Mutating a nanobody against a Tox-REase-9 domain protein

The target is a Tox-REase-9 domain-containing protein from Actinomycetes, and the sequence used here may be just one domain of it. The site combines a helical stretch (Glu57 and Glu59 through Thr62) with loop residues (Asp12, Val15 through Pro18, Trp28 and Gly63). The binder is a 125-residue nanobody, numbered sequentially along its chain.

Target sequence: MSYKNALGAGCDFEVTLPSGLRPDAVDWKNRVVRELKSDAKSSQATGRRQLKQYVAELEEMTGQSWTGHLDTYKRFG

Starting nanobody: QVQLQESGGGLVQAGGSLRLSCAASGHTSRVSYIGWFRQAPGKEREFVGAILWAGPITSYADSVKDRFTISRDNAKNTVYLEMNNLKPEDTAVYYCAALSGPSRGHERPSAYNYWGQGTQVTVSS

This is the structural model for those sequences.
């Protein structure tokens, strides 16, 4: 089951922020921005740094609070 | 490098409705907001409302809240201003504008990088 199917119709997967950053999913209604990474520690650290950037830009643009949510998948498939 | 073209202006009776269009072309991926502004004779250009380019978030000036609605057609790169219950005080040249880059300040004309030529809206009493 793909990431898009797992999150359902409530997320926008085609967002490019004005800075050029591309979050994996944006939930506009609940103000959640999501990033998908493997469960490797380095990948998760990268994802958290990316989410911090996404949240900052979205808060700047909208004037509202946003939440970053890291989604992970197992590397063994 | 964003070009904007307004259309849909005209003469309408008080209480009537009008829909303006703002067609955007060029490098729109960096646009954060499309804003609508208006300028009546002898007055400063004032904020009407704006829509986030990447999503569905809108904001409006208090004077037009509940009467005006902004929407976007992603397939056409076009933003609409639907104006209902028009009043003579709404008479002005209406401009659409694009704010490029991340910014709060979408209510200020000075924040906007690209502007259309304007379309006249005249509301007769």
């Amino acid at each position: 089951m793909s990431y898009k199917n797992a999150l359902g119709a409530g997320c926008d997967f085609e967002v490019t922020l004005p800075s050029g950053l591309r979050p994996d999913a944006v939930d506009w209604k609940n103000r959640v921005v999501r990033e998908l990474k493997s469960d490797a520690k380095s990948s998760q650290a990268t994802g958290r740094r990316q989410l911090k950037q996404y949240v900052a830009e979205l808060e700047e643009m909208t004037g509202q609070s946003w939440t970053g949510h890291l989604d992970t998948y197992k590397r063994f498939g | 490098q964003v070009q904007l073209q307004e259309s849909g202006g005209g003469l309408v009776q008080a209480g009537g409705s009008l829909r303006l269009s703002c067609a955007a072309s060029g490098h729109t991926s960096r646009v954060s907001y499309i804003g609508w502004f208006r300028q009546a004779p002898g007055k400063e250009r004032e904020f009407v409302g704006a829509i986030l380019w990447a999503g569905p978030i809108t904001s409006y000036a208090d004077s037009v809240k509940d009467r005006f609605t902004i929407s976007r057609d992603n397939a056409k790169n076009t933003v609409y201003l639907e104006m209902n219950n028009l009043k003579p005080e709404d008479t002005a040249v209406y401009y659409c504008a694009a704010l490029s880059g991340p910014s709060r300040g979408h209510e200020r004309p000075s924040a906007y990088n690209y502007w259309g030529q304007g379309t006249q809206v005249t509301v007769s009493s």

All structures here are computer models, and every effect on binding is predicted from them rather than measured.

In the starting model, nanobody CDR1 meets target Met61 through Ser32 and Tyr33, with Tyr33 also hydrogen bonding to its backbone. In CDR2, Leu52, Ala54, Pro56 and Ile57 gather around target Trp28. In CDR3, Pro102 and Arg104 rest against target Glu57 and Glu60, respectively. Each variant is made from, and compared with, the current lead, meaning the best design up to that point. Mutations are always in the nanobody.

1. Ser32→Thr leaves computed binding about the same. Ser32 in CDR1 lies against target Met61, and threonine keeps the hydroxyl while adding a methyl group. The variant cannot be placed reliably on the target, so there is no telling whether that methyl finds a contact. The starting design remains the lead.

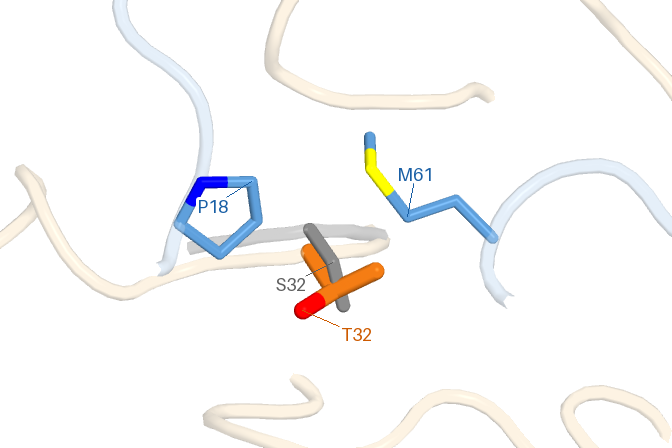
Ser32→Thr beside target Pro18 and Met61, with the old side chain in gray, the new one in orange and target residues in blue. Dashes in these pictures mark polar contacts in a single prediction; a bond that most other predictions lack is treated as absent in the text.

2. Leu52→Gln is predicted to weaken binding. Leu52 in CDR2 touches both Trp28 and Met61 of the target, bridging two hydrophobic side chains. Glutamine is similar in size but ends in a polar amide, plausibly a poor partner for either. That is an inference from the old contacts, since the new binding geometry is uncertain. Leucine stays.

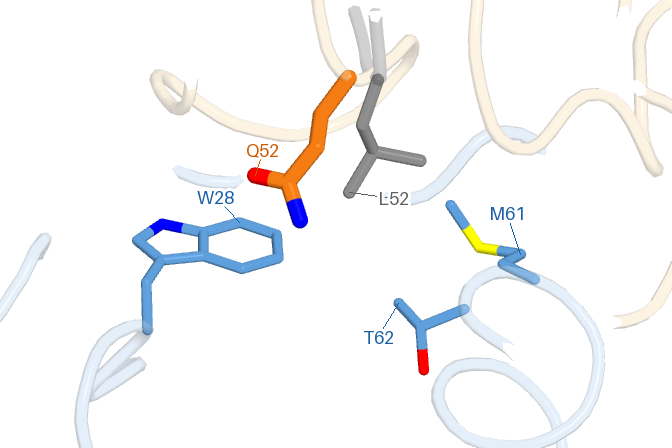
Leu52→Gln with target Trp28, Met61 and Thr62.

3. Ser29→Met/Ser32→Leu/Gly55→Glu is computed to be unfavorable. In the lead, Ser29 grazes target Thr16, Leu17 and Pro18, Ser32 sits against Met61, and Gly55 just reaches Trp28. All three replacements add bulk, and glutamate brings a charge near the tryptophan. With no dependable model of the complex and three simultaneous changes, the cause is unresolved. None is kept.

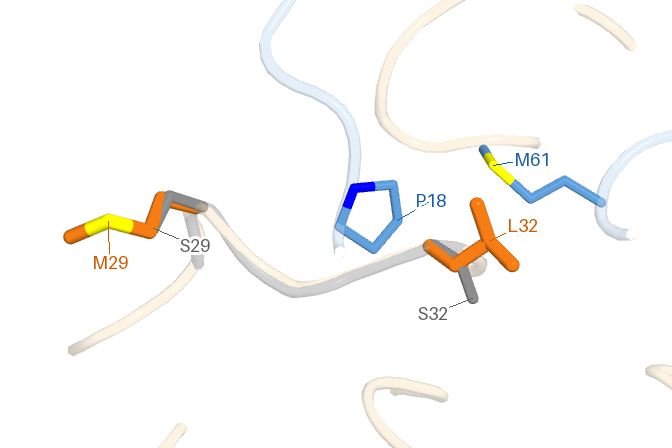
Ser32→Leu and Ser29→Met, with the variant laid onto the earlier design's pose, near target Pro18 and Met61.

4. With Ser29→Pro, predicted binding hardly moves. Proline removes a hydroxyl and restricts the CDR1 backbone at a position that only skims the target's Thr16 to Pro18 loop. Such a peripheral location could explain the indifference, although the variant's placement is too uncertain to confirm it. The lead is unchanged.

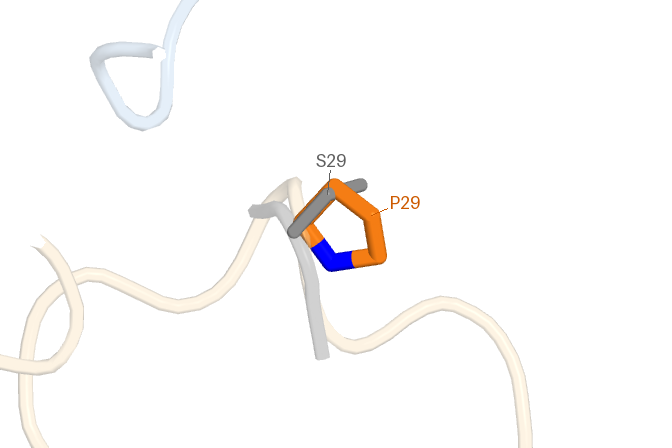
Ser29→Pro, with no target residue close enough to be drawn.

5. Arg104→Ser makes no appreciable difference to computed binding. Arg104 in CDR3 lies against target Glu60, and you might expect a cost for removing a long, positive side chain beside an acid. The result suggests that the arginine contributes little in this design, but the serine variant yields no trustworthy contacts to check. Arginine is retained.

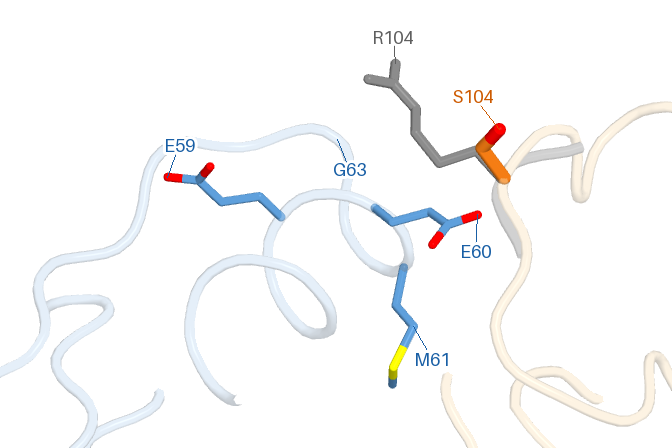
Arg104→Ser with target Glu59, Glu60, Met61 and Gly63.

6. Tyr33→Arg/Gly55→Met/Pro56→Gln is predicted to impair binding. Tyr33 leans on target Met61 and hydrogen bonds to its backbone, while Pro56 and, marginally, Gly55 touch Trp28. The variant swaps the aromatic ring for a charged chain and replaces the compact Gly-Pro pair with longer residues. Any of these could do harm, and the modelled complex is too doubtful to separate them. The set is dropped.

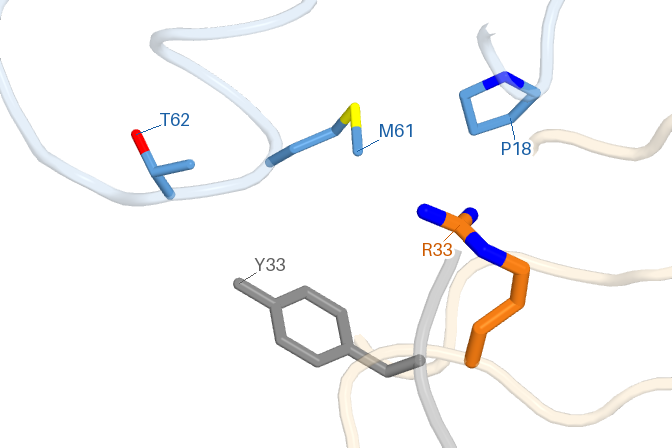
Tyr33→Arg with target Pro18, Met61 and Thr62.

7. Ala54→Val is predicted to strengthen binding. Alanine at this CDR2 position touches only target Trp28, whereas valine keeps that contact and also reaches target Val15. The two extra methyl groups appear to fill space between these nonpolar side chains, burying more hydrophobic surface without adding a polar group that needs a partner. This variant becomes the current lead.

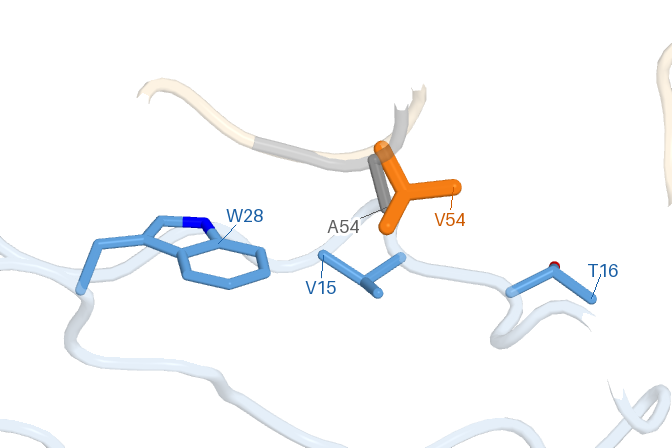
Ala54→Val with target Val15, Thr16 and Trp28.

8. For Val31→Ile/Val54→Ala/Glu107→Arg, computed binding goes down. Position 31 brushes target Pro18 with either side chain, and position 107 has no lasting target contact with either charge. The visible change is at 54, where alanine keeps Trp28 but gives up Val15. This undoes the gain of variant 7 and is the likeliest explanation, though the other two mutations may contribute. The Val54 lead stands.

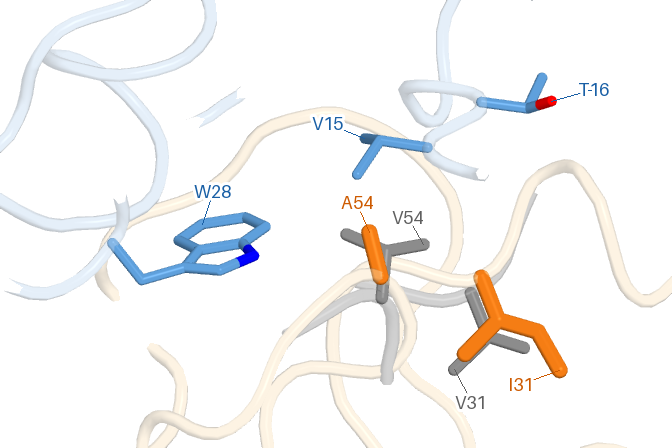
Val54→Ala and Val31→Ile, with target Val15, Thr16 and Trp28.

9. Gly55→Tyr is predicted to diminish binding sharply. Gly55 sits between Val54 and Pro56, at the edge of target Trp28. A tyrosine might in principle stack on that ring, but the variant has no well-defined position on the target. Perhaps the CDR2 turn needs backbone angles that glycine adopts most easily, or there is no room for a large side chain. Either fits the losses in variants 3 and 6, which also replace this glycine. Gly55 stays.

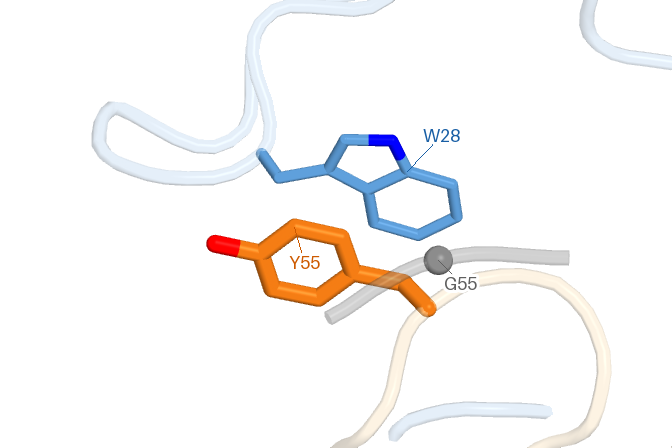
Gly55→Tyr beside target Trp28.

10. Ser103→Asn is computed to be unfavorable. Ser103 in CDR3 lightly touches target Glu60 and Met61, and asparagine extends that faint contact to Thr62 and Gly63. It gains no hydrogen bond or firm packing in the process. These contacts do not explain the drop, but they show that reaching more residues need not improve the prediction. The mutation is discarded.

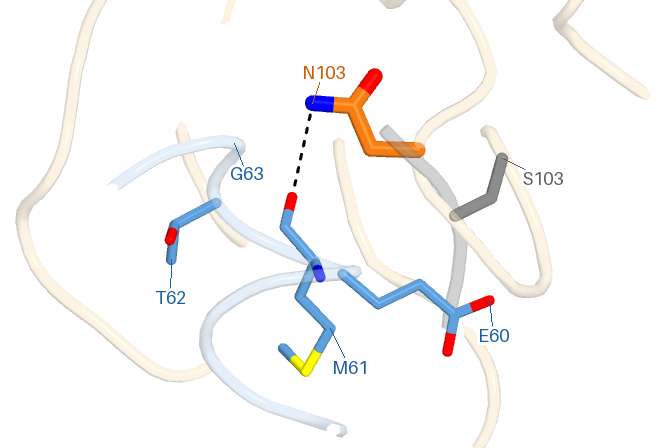
Ser103→Asn with target Glu60, Met61, Thr62 and Gly63.

11. Arg30→Lys/Gly55→Trp/Ile57→Pro is predicted to weaken binding greatly. Arg30 only skims target Pro18, and lysine preserves its charge. The CDR2 changes are more drastic: the largest side chain replaces Gly55, and a second consecutive proline replaces Ile57, which rests on target Trp28 and Thr62. No reliable complex emerges. Variant 9 makes Gly55→Trp a suspect, but losing the isoleucine could matter too. The lead carries on unaltered.

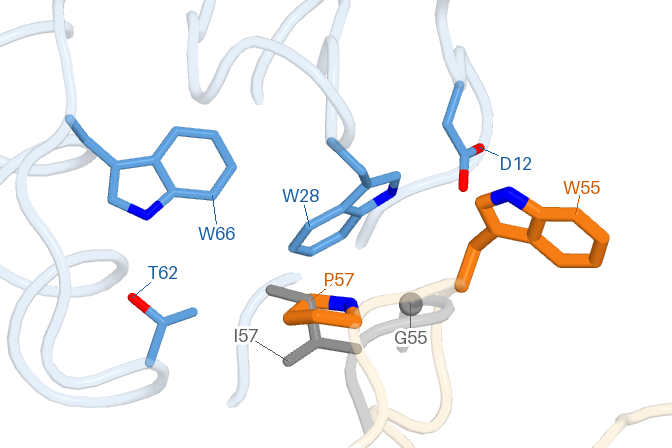
Gly55→Trp and Ile57→Pro with target Asp12, Trp28, Thr62 and Trp66.

12. Gly105→Leu is predicted to boost binding. Neither glycine nor leucine at this CDR3 position holds a persistent contact with the target. The difference appears three residues away, where nanobody Pro102 now settles against target Pro18. Leucine allows fewer backbone conformations than glycine, so it may steer the loop toward a shape that brings the two proline rings together. The current lead now carries Val54 and Leu105.

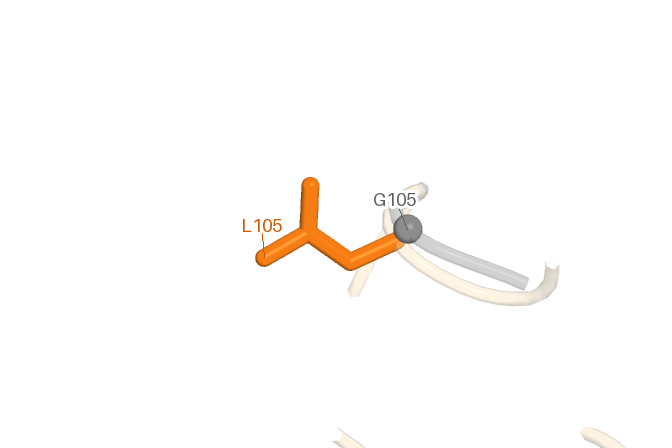
Gly105→Leu, with no target residue near enough to appear.

13. Val31→Ile leaves predicted binding essentially level. Both side chains make only glancing contact with target Pro18, so the extra carbon seems to find nothing useful to cover. This also suggests that the same mutation was not behind the loss in variant 8. Val31 is kept.

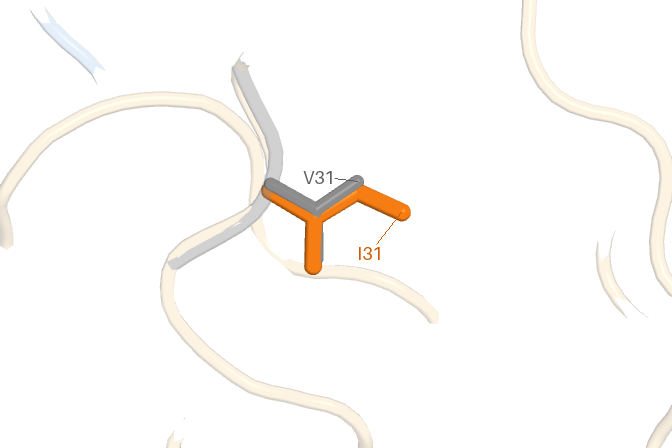
Val31→Ile, with no target residue within drawing range.

14. With Tyr33→Trp/Leu52→Tyr/Gly101→Ile, computed binding goes down steeply. Trp33 lies against target Pro18 and lacks the tyrosine's hydrogen bond to the Met61 backbone. Tyr52 leaves the leucine's partners, Trp28 and Met61, to touch Leu17 and Pro18 and hydrogen bond to the Thr16 backbone. Ile101 loses the glycine's slight contact with Pro18. Nanobody Arg104 picks up Met61 but loses the backbone-to-backbone hydrogen bond it makes with target Glu60 in the lead. The larger residues seem to rearrange the interface, and the new contacts apparently fail to compensate. No single mutation can be blamed, and none is adopted.

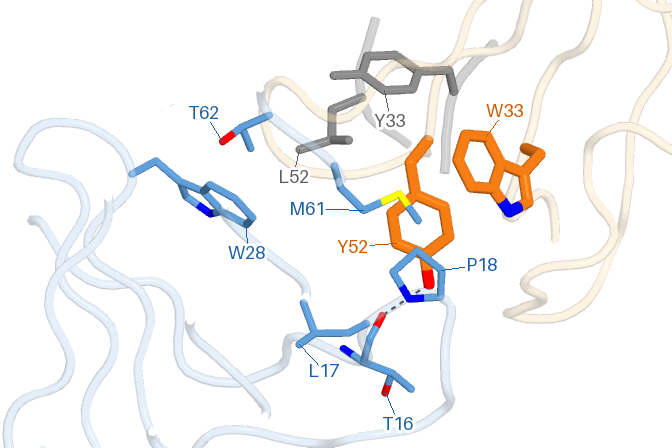
Leu52→Tyr and Tyr33→Trp with target Thr16, Leu17, Pro18, Trp28, Met61 and Thr62.

15. Val54→Asn is computed to be strongly unfavorable. Valine nestles against target Val15 and Trp28, and asparagine offers a polar amide of roughly the same size. The variant's geometry is unreliable, but the series at this position is consistent: valine is favored over the smaller alanine and heavily over asparagine. The spot appears to want hydrophobic bulk, and Val54 remains.

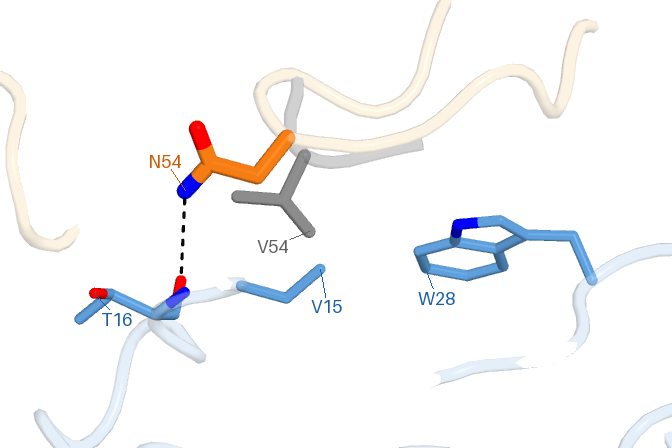
Val54→Asn with target Val15, Thr16 and Trp28.

16. Val31→Phe/Pro102→Phe/Arg104→Lys is predicted to impair binding severely. Phe31, like valine, merely brushes target Pro18. Phe102 keeps the proline's contacts with Pro18 and Glu57 and adds Glu60, but gives up the ring constraint on the CDR3 backbone. Lys104 still touches Glu60, yet lacks both the salt bridge and the backbone hydrogen bond that arginine forms there in the current lead. Lost polar contacts and a looser loop are both plausible causes, although variant 5 shows an earlier design tolerating the loss of the arginine. The lead holds.

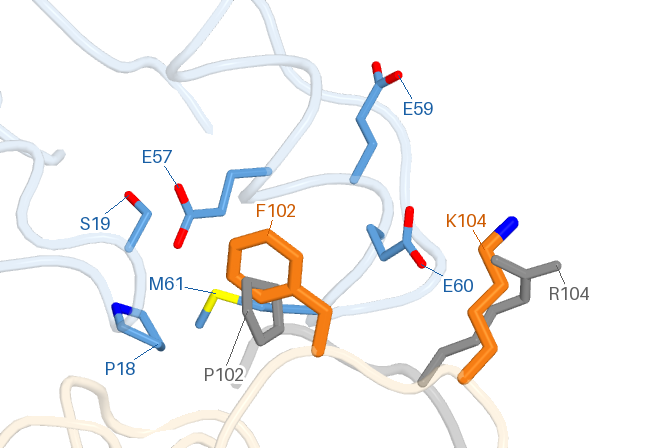
Pro102→Phe and Arg104→Lys with target Pro18, Ser19, Glu57, Glu59, Glu60 and Met61.

17. Arg30→Gly/Ser103→Lys/His106→Asp is predicted to improve binding. Position 30 still grazes target Pro18, position 103 still grazes Glu60 and Met61, and position 106 stays without a stable target contact. Nanobody Arg104 even loses its backbone-to-backbone hydrogen bond with Glu60, so the contacts do not account for the gain. Lysine may suit the acidic helix nearby, or the loops may shift subtly, but no mutation is tested alone. All three pass into the current lead.

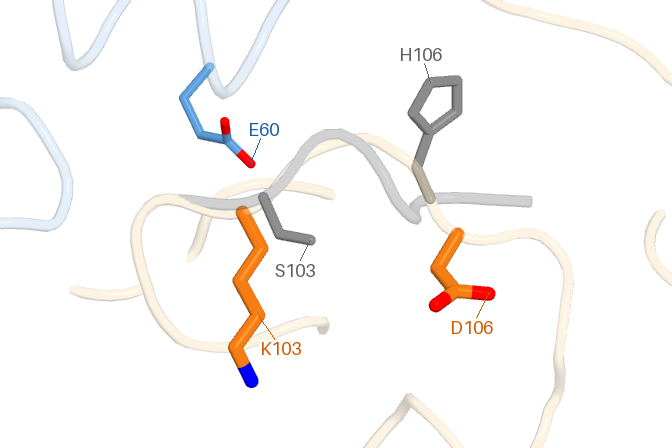
Ser103→Lys and His106→Asp with target Glu60.

18. Gly30→Asn/Tyr33→His/Leu52→Tyr is predicted to diminish binding by a wide margin. Asn30 keeps only the faint contact with target Pro18. The shorter His33 loses the hydrogen bond to the Met61 backbone and has no consistent target contact. Tyr52 now bonds to that backbone and touches Met61, but no longer meets Trp28. Nanobody Arg104 gains target Gly63, while Pro102 comes away from Pro18 and Met61. As in variant 14, replacing Tyr33 and Leu52 together accompanies a large loss, without showing which matters more. The variant is set aside.

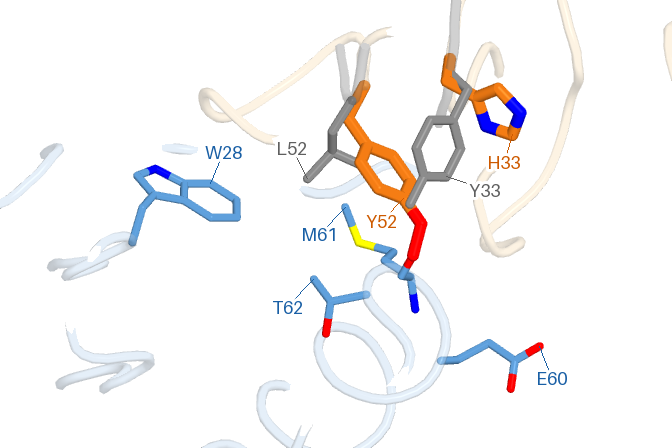
Leu52→Tyr and Tyr33→His with target Trp28, Glu60, Met61 and Thr62.

The best design overall is variant 17, which carries Arg30→Gly/Ala54→Val/Ser103→Lys/Gly105→Leu/His106→Asp relative to the start. Its predicted binding is far better than the starting nanobody's, and its interface is modelled with confidence.

Final nanobody: QVQLQESGGGLVQAGGSLRLSCAASGHTSGVSYIGWFRQAPGKEREFVGAILWVGPITSYADSVKDRFTISRDNAKNTVYLEMNNLKPEDTAVYYCAALSGPKRLDERPSAYNYWGQGTQVTVSS

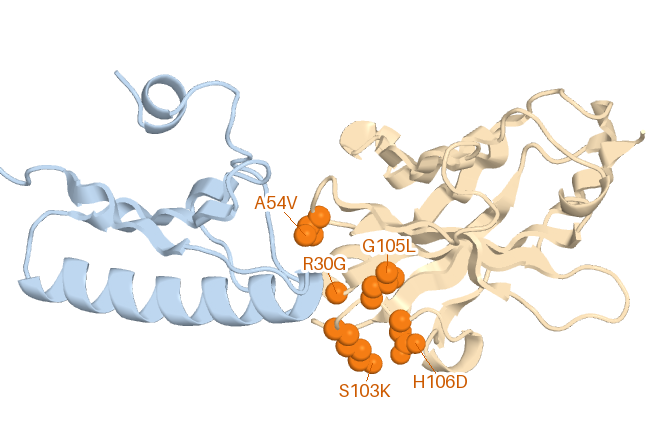
The whole final complex, with the target in pale blue, the nanobody in pale orange and side chains that differ from the start as orange spheres.

For this target, the predictions favor compact nonpolar side chains in CDR2 around target Trp28. Nanobody Leu52 bridges Trp28 and Met61, Val54 covers Val15 and Trp28, Pro56 rests on Trp28, and Ile57 spans Trp28 and Thr62. The evidence is most direct at 52 and 54, where polar amides are computed to be unfavorable. Position 55 is best left as glycine, since every variant replacing it fares worse.

Along the helix, the models favor Tyr33 for its hydrogen bond to the target Met61 backbone, Pro102 against target Pro18, Glu57 and Met61, and Arg104 hydrogen bonding to the target Glu60 backbone. Tyr33 and Pro102 are only replaced in combinations, and the arginine appears dispensable in the starting design, so these preferences are less certain. Leu105 seems to help indirectly through loop shape, while Gly30, Lys103 and Asp106 are supported only as a set.

The predictions argue against polar residues on the Trp28 patch, asparagine at 103, and variants that introduce large aromatic rings at 52, 55 or 102, even when those add new contacts.